Substitutions in a minibinder against a DUF5666 domain

The site on this target, a DUF5666 domain-containing protein from an unclassified Aureimonas, is a surface of strands and loops where aromatic and small nonpolar side chains lie among charged ones. The chemical problem is to cover the greasy parts without stranding a charge or crowding the backbone. All structures and binding effects described here are computed, and none is an experimental result.

Target sequence: MTTPSQIDVSTLREGDVVTVRGKIIEMGKAGPLVSIDTLNPDPSGAFHHSRLDIVSVEPHPLKVGDRVLRGTSEVNIRAIAGEWAWTTWPNSESGAVSRLSDLVRA

Starting binder, 63 residues: SFSKKEQIFYDNFRSKAESLLENGASSFEITEKLFGPAEGREFPAKLIDALMAILSDVLRRKQ

Folding the sequences together gives this model.
């Protein structure tokens, strides 16, 4: 009996990397064939998340162009240097310097 | 072009970056010492673009 995943899919964003559990279903000549579809052991193509056993998530790193929250303010990342980000308000030619660790995905 | 205050800030930033490079500071130390004092300060985009160009040049030369 398999324990259900604890991943909250509502928190996923485009570009996040997920790890899925799969099962080797056949040893083919070109190597093992793996099934990752929990409902259909012989899958092909792209999969809806409800068919996968997602076991962990690696959120994408913040990058230039991302919309983020600095405190309660929604801002855009204009530049990044090391642990620092330059963020600008929407519709503004001005911005502020913040640590990346102070920014949250919007 | 920059205002007088902006030009002074730019010049000081460049001078500090060159000094850190000459003294063998790591890339981490350079970025921390240059941007830490600027935390929370508001800058026009034109100035920040120029400051980022200085940083890029200094880090390239460090290699």
């Amino acid at each position: 009996m398999t324990t259900p995943s604890q991943i909250d899919v509502s928190t996923l964003r485009e570009g996040d990397v997920v790890t899925v559990r799969g099962k080797i279903i056949e040893m083919g000549k070109a190597g093992p064939l793996v099934s990752i579809d929990t409902l259909n052991p012989d899958p092909s193509g792209a999969f809806h998340h409800s068919r996968l056993d997602i076991v962990s998530v690696e959120p994408h790193p913040l990058k230039v162009g991302d919309r983020v929250l600095r405190g309660t303010s929604e801002v855009n990342i204009r530049a990044i240097a090391g642990e620092w980000a330059w963020t600008t308000w929407p519709n503004s030619e001005s911005g502020a310097v913040s640590r990346l660790s102070d920014l949250v995905r919007a | 072009s920059f205002s007088k205050k902006e030009q002074i800030f730019y010049d000081n930033f460049r001078s500090k970056a060159e000094s850190l490079l000459e003294n063998g500071a790591s890339s981490f130390e350079i970025t921390e010492k240059l941007f830490g004092p600027a935390e929370g300060r508001e800058f026009p985009a034109k100035l920040i673009d120029a400051l980022m160009a200085i940083l890029s040049d200094v880090l390239r030369r460090k290699q």

Every substitution is in the binder. Each variant is made from, and compared with, the reference, meaning the best design so far. The first reference is the starting binder, which has no reliably modelled position on the target.

Variant 1. What happens when Ala45, in helix 3, changes to Ile? Prediction: Computed binding goes up. A defined complex appears, with Ile45 against target Arg78, Thr88, Glu93 and Ser94 and its backbone hydrogen bonded to that of Glu93. The larger, branched side chain probably fills space that a methyl group cannot. Ile45 is carried forward.

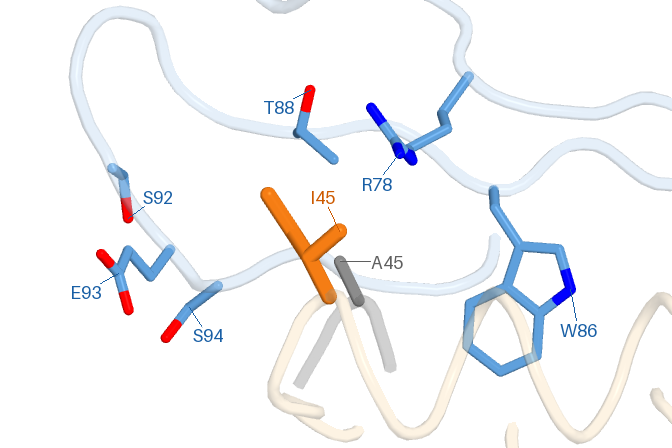
Ala45 to Ile, with the old side chain gray, the new one orange and target residues, including Arg78, Thr88, Glu93 and Ser94, blue. Each close-up shows one of several predicted models, with close polar atoms joined by dashes; only those that persist from model to model count as bonds in the text.

Variant 2. What follows from Phe28 to Leu and Phe35 to Met in helix 2, with Asp49 to Met in helix 3? Prediction: Binding is predicted to be severely impaired, and no dependable pose remains. In the reference, Phe28 grazes target Glu83, Phe35 covers Ala81, Trp84, Trp86 and Val97, and Asp49 forms a salt bridge with Arg78. Methionine cannot supply that charge, though the three effects are not separated.

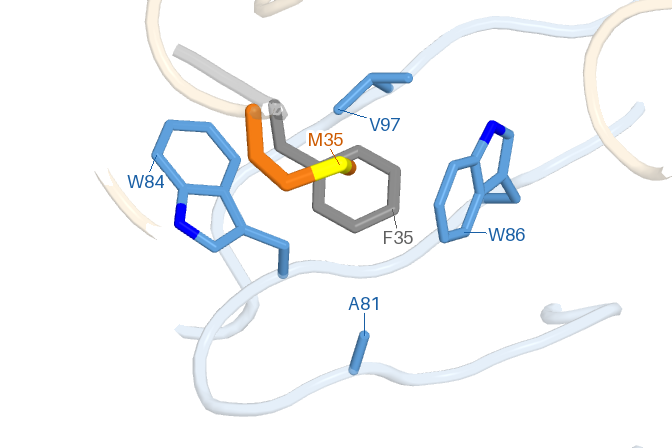
Phe35 to Met, with target Ala81, Trp84, Trp86 and Val97.

Variant 3. How does the binder fare with Phe43 to Trp in the loop before helix 3, plus Ile45 to Leu and Ile48 to Val within that helix? Prediction: Predicted affinity is far lower, and the placement becomes uncertain. Phe43 and Ile48 normally meet target Trp86, with a backbone hydrogen bond joining Phe43 to Gly95, while Ile45 lies by Thr88. All three stay hydrophobic, so shape may matter as much as greasiness.

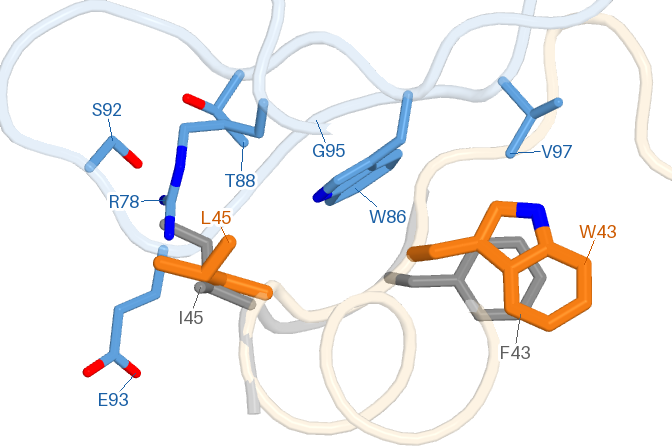
Ile45 to Leu and Phe43 to Trp, with target residues including Trp86, Thr88, Glu93 and Gly95.

Variant 4. What about Phe43 to Tyr and Pro44 to Asp in the loop, with Leu51 to Tyr in helix 3? Prediction: Computed binding drops sharply, leaving no trustworthy complex. Phe43 and Leu51 both rest against target Trp86 in the reference, and Pro44 skims Glu93 and Ser94. Added hydroxyls near the indole, a new acid near Glu93 or the loss of proline's rigidity could each contribute.

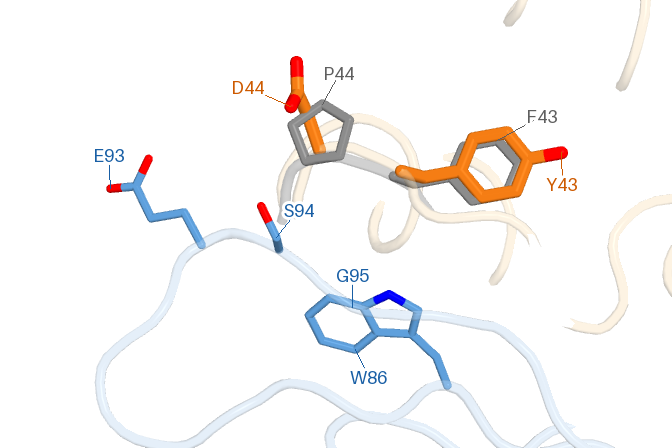
Phe43 to Tyr and Pro44 to Asp, with target Trp86, Glu93, Ser94 and Gly95.

Variant 5. What is the effect of Asp49 to Tyr alone? Prediction: It is predicted to be very harmful, and the binder loses its defined position. A bulky neutral ring replaces the carboxylate that pairs with target Arg78. This suggests that the position needs the charge, the small size or both.

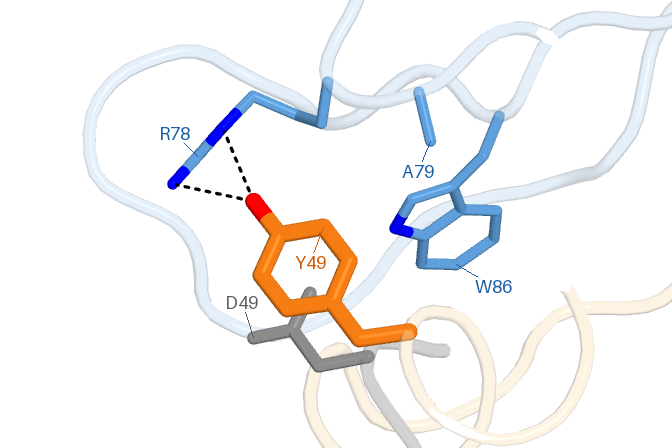
Asp49 to Tyr, with target Arg78, Ala79 and Trp86.

Variant 6. What comes of Phe35 to His in helix 2 with Met52 to Ile in helix 3? Prediction: The pair is predicted to improve binding. His35 keeps contact with target Trp84 and Trp86, gives up Ala81 and Val97, and gains a hydrogen bond to Trp86. Ile52 meets Ala79 and Trp86, as methionine did. The new polar bond or isoleucine's lower flexibility might help, but neither is tested alone. Both substitutions enter the reference.

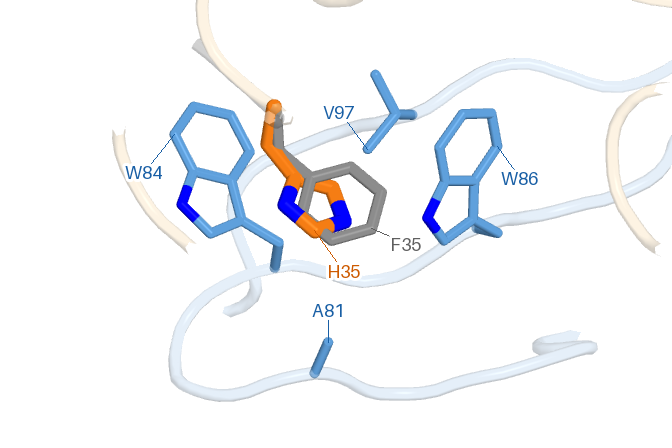
Phe35 to His, with target Ala81, Trp84, Trp86 and Val97.

Variant 7. What results from Thr31 to Ser in helix 2, with Glu39 to Asp and Arg41 to His in the following loop? Prediction: Computed binding falls steeply, with no credible pose. In the reference, Thr31 touches target Ala81, Glu39 leans on Trp84 near the like-charged Asp102, and Arg41 brushes Gly95, Ala96 and Val97. Shortening the side chains may cost packing, but these contacts do not identify a cause.

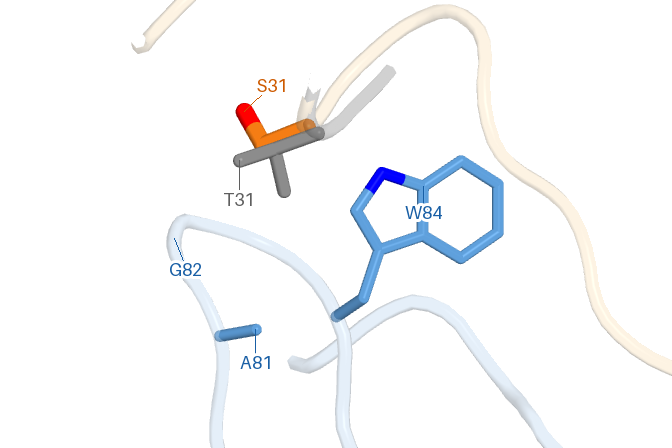
Thr31 to Ser, overlaid on the reference pose, with target Ala81, Gly82 and Trp84.

Variant 8. How does Ile45 to Met affect the interface? Prediction: Predicted affinity is much lower. Met45 still reaches target Arg78, Thr88 and Glu93 and keeps the backbone hydrogen bond, losing only Ser94. That small difference hardly explains the drop, although a flexible, unbranched chain may fill this spot less well.

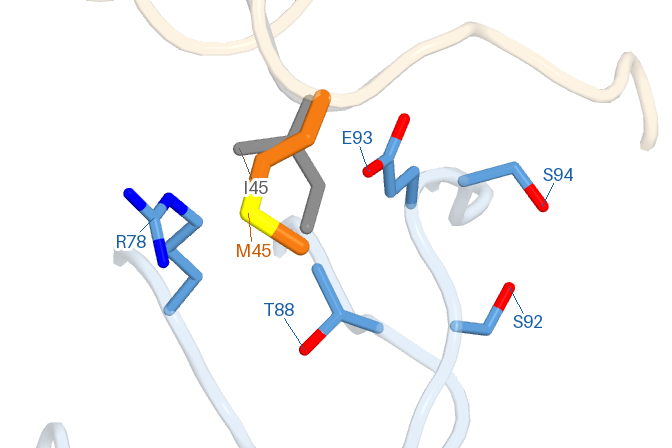
Ile45 to Met, with target Arg78, Thr88, Ser92, Glu93 and Ser94.

Variant 9. What does Glu32 to Arg do in helix 2? Prediction: It is predicted to impair binding greatly. Glu32 lies against target Trp84, hydrogen bonds to it and forms a salt bridge with Arg99. Arg32 retains only a glancing contact with Trp84. Reversing the charge removes both polar interactions and probably adds repulsion from Arg99.

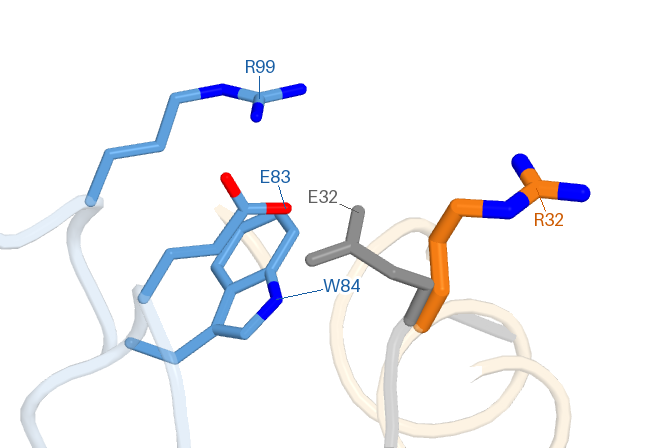
Glu32 to Arg, with target Glu83, Trp84 and Arg99.

Variant 10. How does Ile45 to Val affect the interface? Prediction: The substitution is predicted to be harmless. Val45 keeps isoleucine's contacts with target Arg78, Thr88, Glu93 and Ser94, including the backbone hydrogen bond. Elsewhere, binder Glu32 comes near the like-charged target Glu83. Valine and isoleucine both branch at the beta carbon, unlike alanine, leucine and methionine, which may be what this position needs. The reference keeps Ile45.

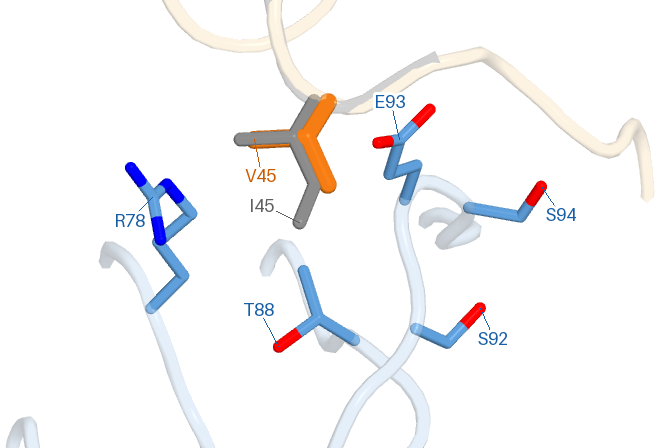
Ile45 to Val, with target Arg78, Thr88, Ser92, Glu93 and Ser94.

Variant 11. What happens with Ile48 to Val and Asp49 to Glu, neighbors in helix 3? Prediction: Computed binding goes far down, and the pose is no longer reliable. Valine offers less surface to target Trp86 and Gly95, while glutamate keeps the charge that pairs with Arg78 but extends its reach. Either could upset a close fit.

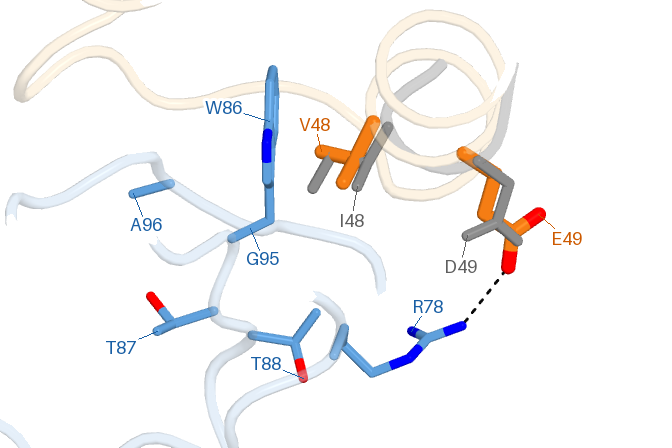
Ile48 to Val and Asp49 to Glu, with target residues including Arg78, Trp86 and Gly95.

Variant 12. What follows from Phe43 to Arg in the loop and Leu51 to Gly in helix 3? Prediction: Together they are predicted to be highly harmful, and no clear binding position emerges. Both original side chains shield target Trp86. Arginine brings charge to that nonpolar patch, while glycine removes a side chain and may loosen the helix.

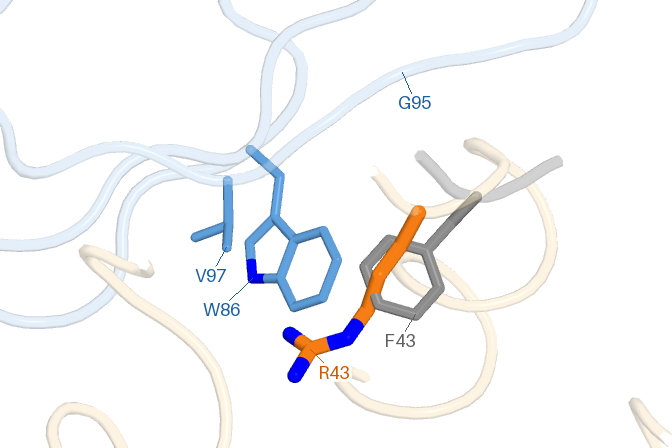
Phe43 to Arg, overlaid on the reference pose, with target Trp86, Gly95 and Val97.

Variant 13. What about Glu42 to Leu in the loop, with Ile52 to Gln and Leu55 to Glu in helix 3? Prediction: Predicted affinity is far lower, with no settled pose. In the reference, Glu42 lightly touches target Trp89 and Gly95, Ile52 sits against Ala79 and Trp86, and Leu55 just reaches Ala81. Putting polar groups on the helix's nonpolar face is a plausible cause, though it is not isolated.

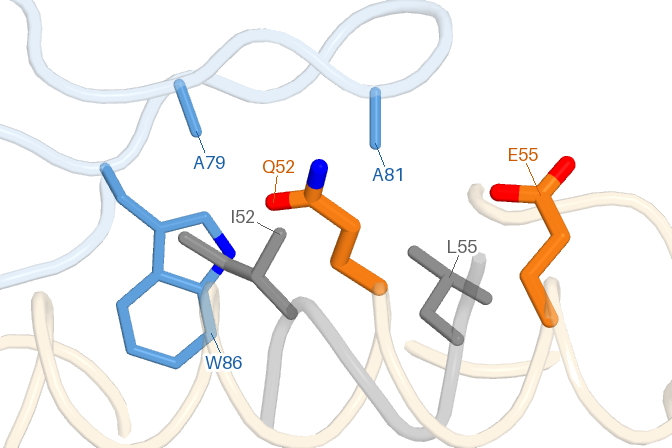
Ile52 to Gln and Leu55 to Glu, overlaid on the reference pose, with target Ala79, Ala81 and Trp86.

Variant 14. What is the effect of His35 to Met? Prediction: Computed binding is about unchanged, and His35 stays. Met35 loses the hydrogen bond to target Trp86 but still touches both Trp84 and Trp86. It also reaches Val97, as binder Ala38 now does. The extra packing may offset the lost bond. This tolerance suggests that Met35 was not the main problem in variant 2.

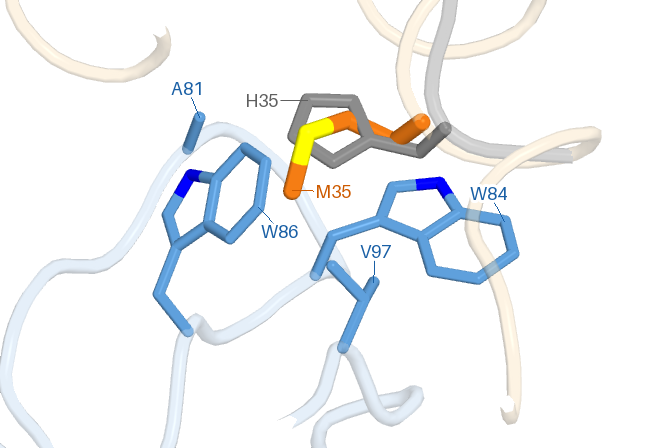
His35 to Met, with target Ala81, Trp84, Trp86 and Val97.

Variant 15. What comes of Thr31 to Phe in helix 2 with Phe43 to Trp in the loop? Prediction: Binding is predicted to suffer badly, and the binder cannot be placed with confidence. Thr31 fits against target Ala81, and Phe43 against Trp86. Both replacements are larger, so crowding at either spot is possible.

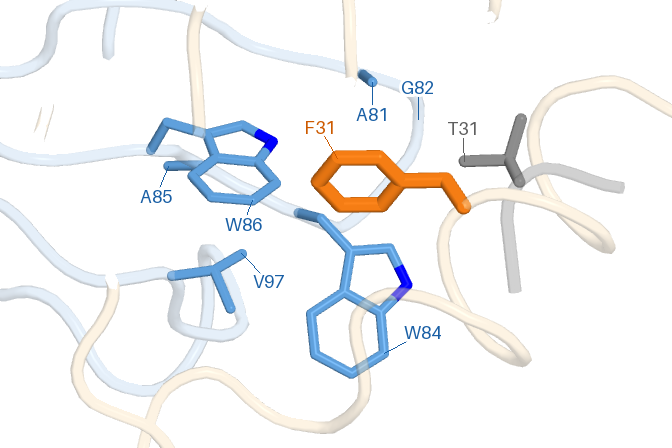
Thr31 to Phe, overlaid on the reference pose, with target residues including Ala81, Trp84 and Trp86.

Variant 16. How does the binder fare with Glu32 to Leu in helix 2 and Pro44 to Tyr in the loop? Prediction: Computed binding goes down a long way, and the binder adopts a different pose. Leu32 abandons target Trp84 and Arg99 for Val18, touching it and forming a backbone hydrogen bond. Tyr44 leaves the Glu93 region for target Val9, Arg51, Leu52 and Ile54, hydrogen bonding to the Leu52 backbone. These new contacts apparently cannot replace the original interface.

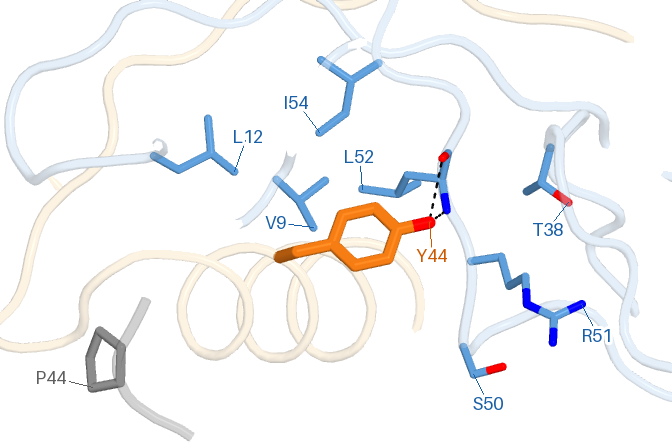
Pro44 to Tyr, with the reference binder overlaid on the variant's pose and target residues including Val9, Arg51, Leu52 and Ile54.

Variant 17. What results from His35 to Phe in helix 2, Glu39 to Ala in the loop and Leu55 to Ile in helix 3? Prediction: Predicted affinity is about the same, so the reference stands. Phe35 trades the hydrogen bond for contact with target Ala81 and Val97. Ala39 still touches Trp84 and removes the like-charge pairing with Asp102. Ile55 grazes Ala81 as leucine did, and binder Ile45 loses touch with target Arg78. Small gains and losses may cancel.

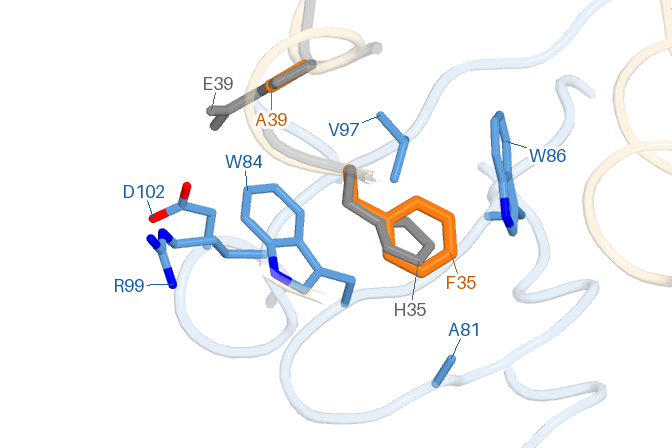
His35 to Phe and Glu39 to Ala, with target residues including Trp84, Trp86, Val97 and Asp102.

Variant 18. What happens with Ile8 to Lys in helix 1, Arg41 to Tyr in the loop and Leu55 to Met in helix 3? Prediction: The combination is predicted to be helpful. Position 8 has no lasting target contact before or after, and Met55 gives up leucine's faint touch on target Ala81. Tyr41 skims target Gly95 and Ala96 but no longer Val97. Elsewhere, binder His35 gains target Val97 and binder Ile45 loses target Arg78. These shifts do not explain the gain. All three substitutions are carried forward.

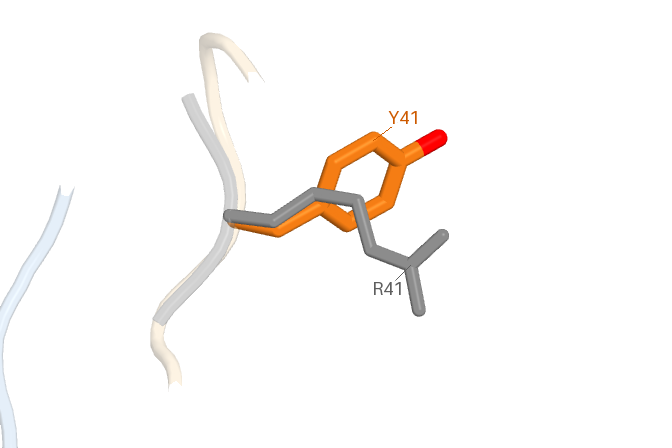
Arg41 to Tyr, with no target residue close enough to be drawn.

Variant 19. What follows from Pro44 to His in the loop with Asp49 to Trp in helix 3? Prediction: Computed binding declines drastically, and no convincing pose is found. Pro44 only brushes target Glu93 and Ser94, though it may shape the loop. Trp49 cannot form the salt bridge with target Arg78, a likely contributor given variant 5.

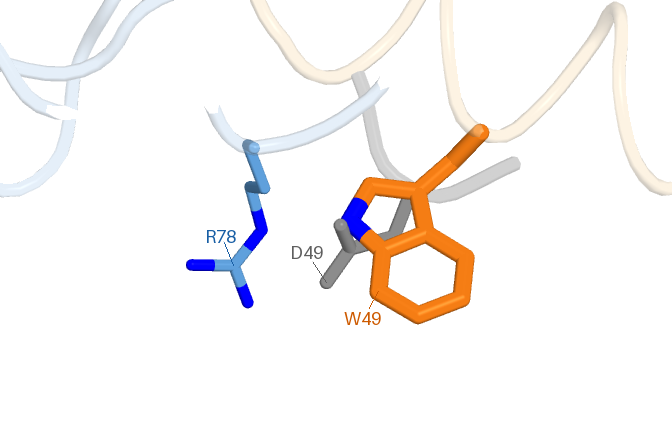
Asp49 to Trp, overlaid on the reference pose, with target Arg78.

The best design overall is variant 18, with a confidently modelled interface and far better predicted binding than the start. It carries Lys8, His35, Tyr41, Ile45, Ile52 and Met55.

Final binder: SFSKKEQKFYDNFRSKAESLLENGASSFEITEKLHGPAEGYEFPIKLIDALIAIMSDVLRRKQ

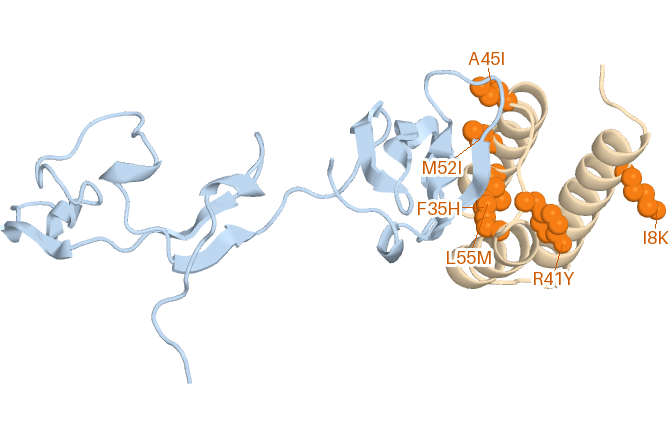
The final complex, with the target pale blue, the binder pale orange and side chains that differ from the start shown as orange spheres.

The predictions favor a binder that surrounds target Trp86 with closely fitting, mostly nonpolar side chains, here Phe43, Ile48, Leu51 and Ile52, although none of these is varied alone. Binder position 35, against target Trp84 and Trp86, is more forgiving and accepts His, Met or Phe. Position 45 favors beta-branched Ile or Val beside target Thr88, Glu93 and Ser94. Backbone hydrogen bonds from binder residues 43 and 45 to target Gly95 and Glu93 appear to hold this edge in place.

Two binder acids complete the favored pattern: Glu32 for target Trp84 and Arg99, and Asp49 for target Arg78. The predictions argue against reversing the charge at 32, putting a bulky neutral residue at 49 or using methionine at 45. With less certainty, because the evidence comes from combined substitutions, they also discourage resizing Thr31, replacing Pro44, and trimming, enlarging or adding charge to the nonpolar side chains around target Trp86.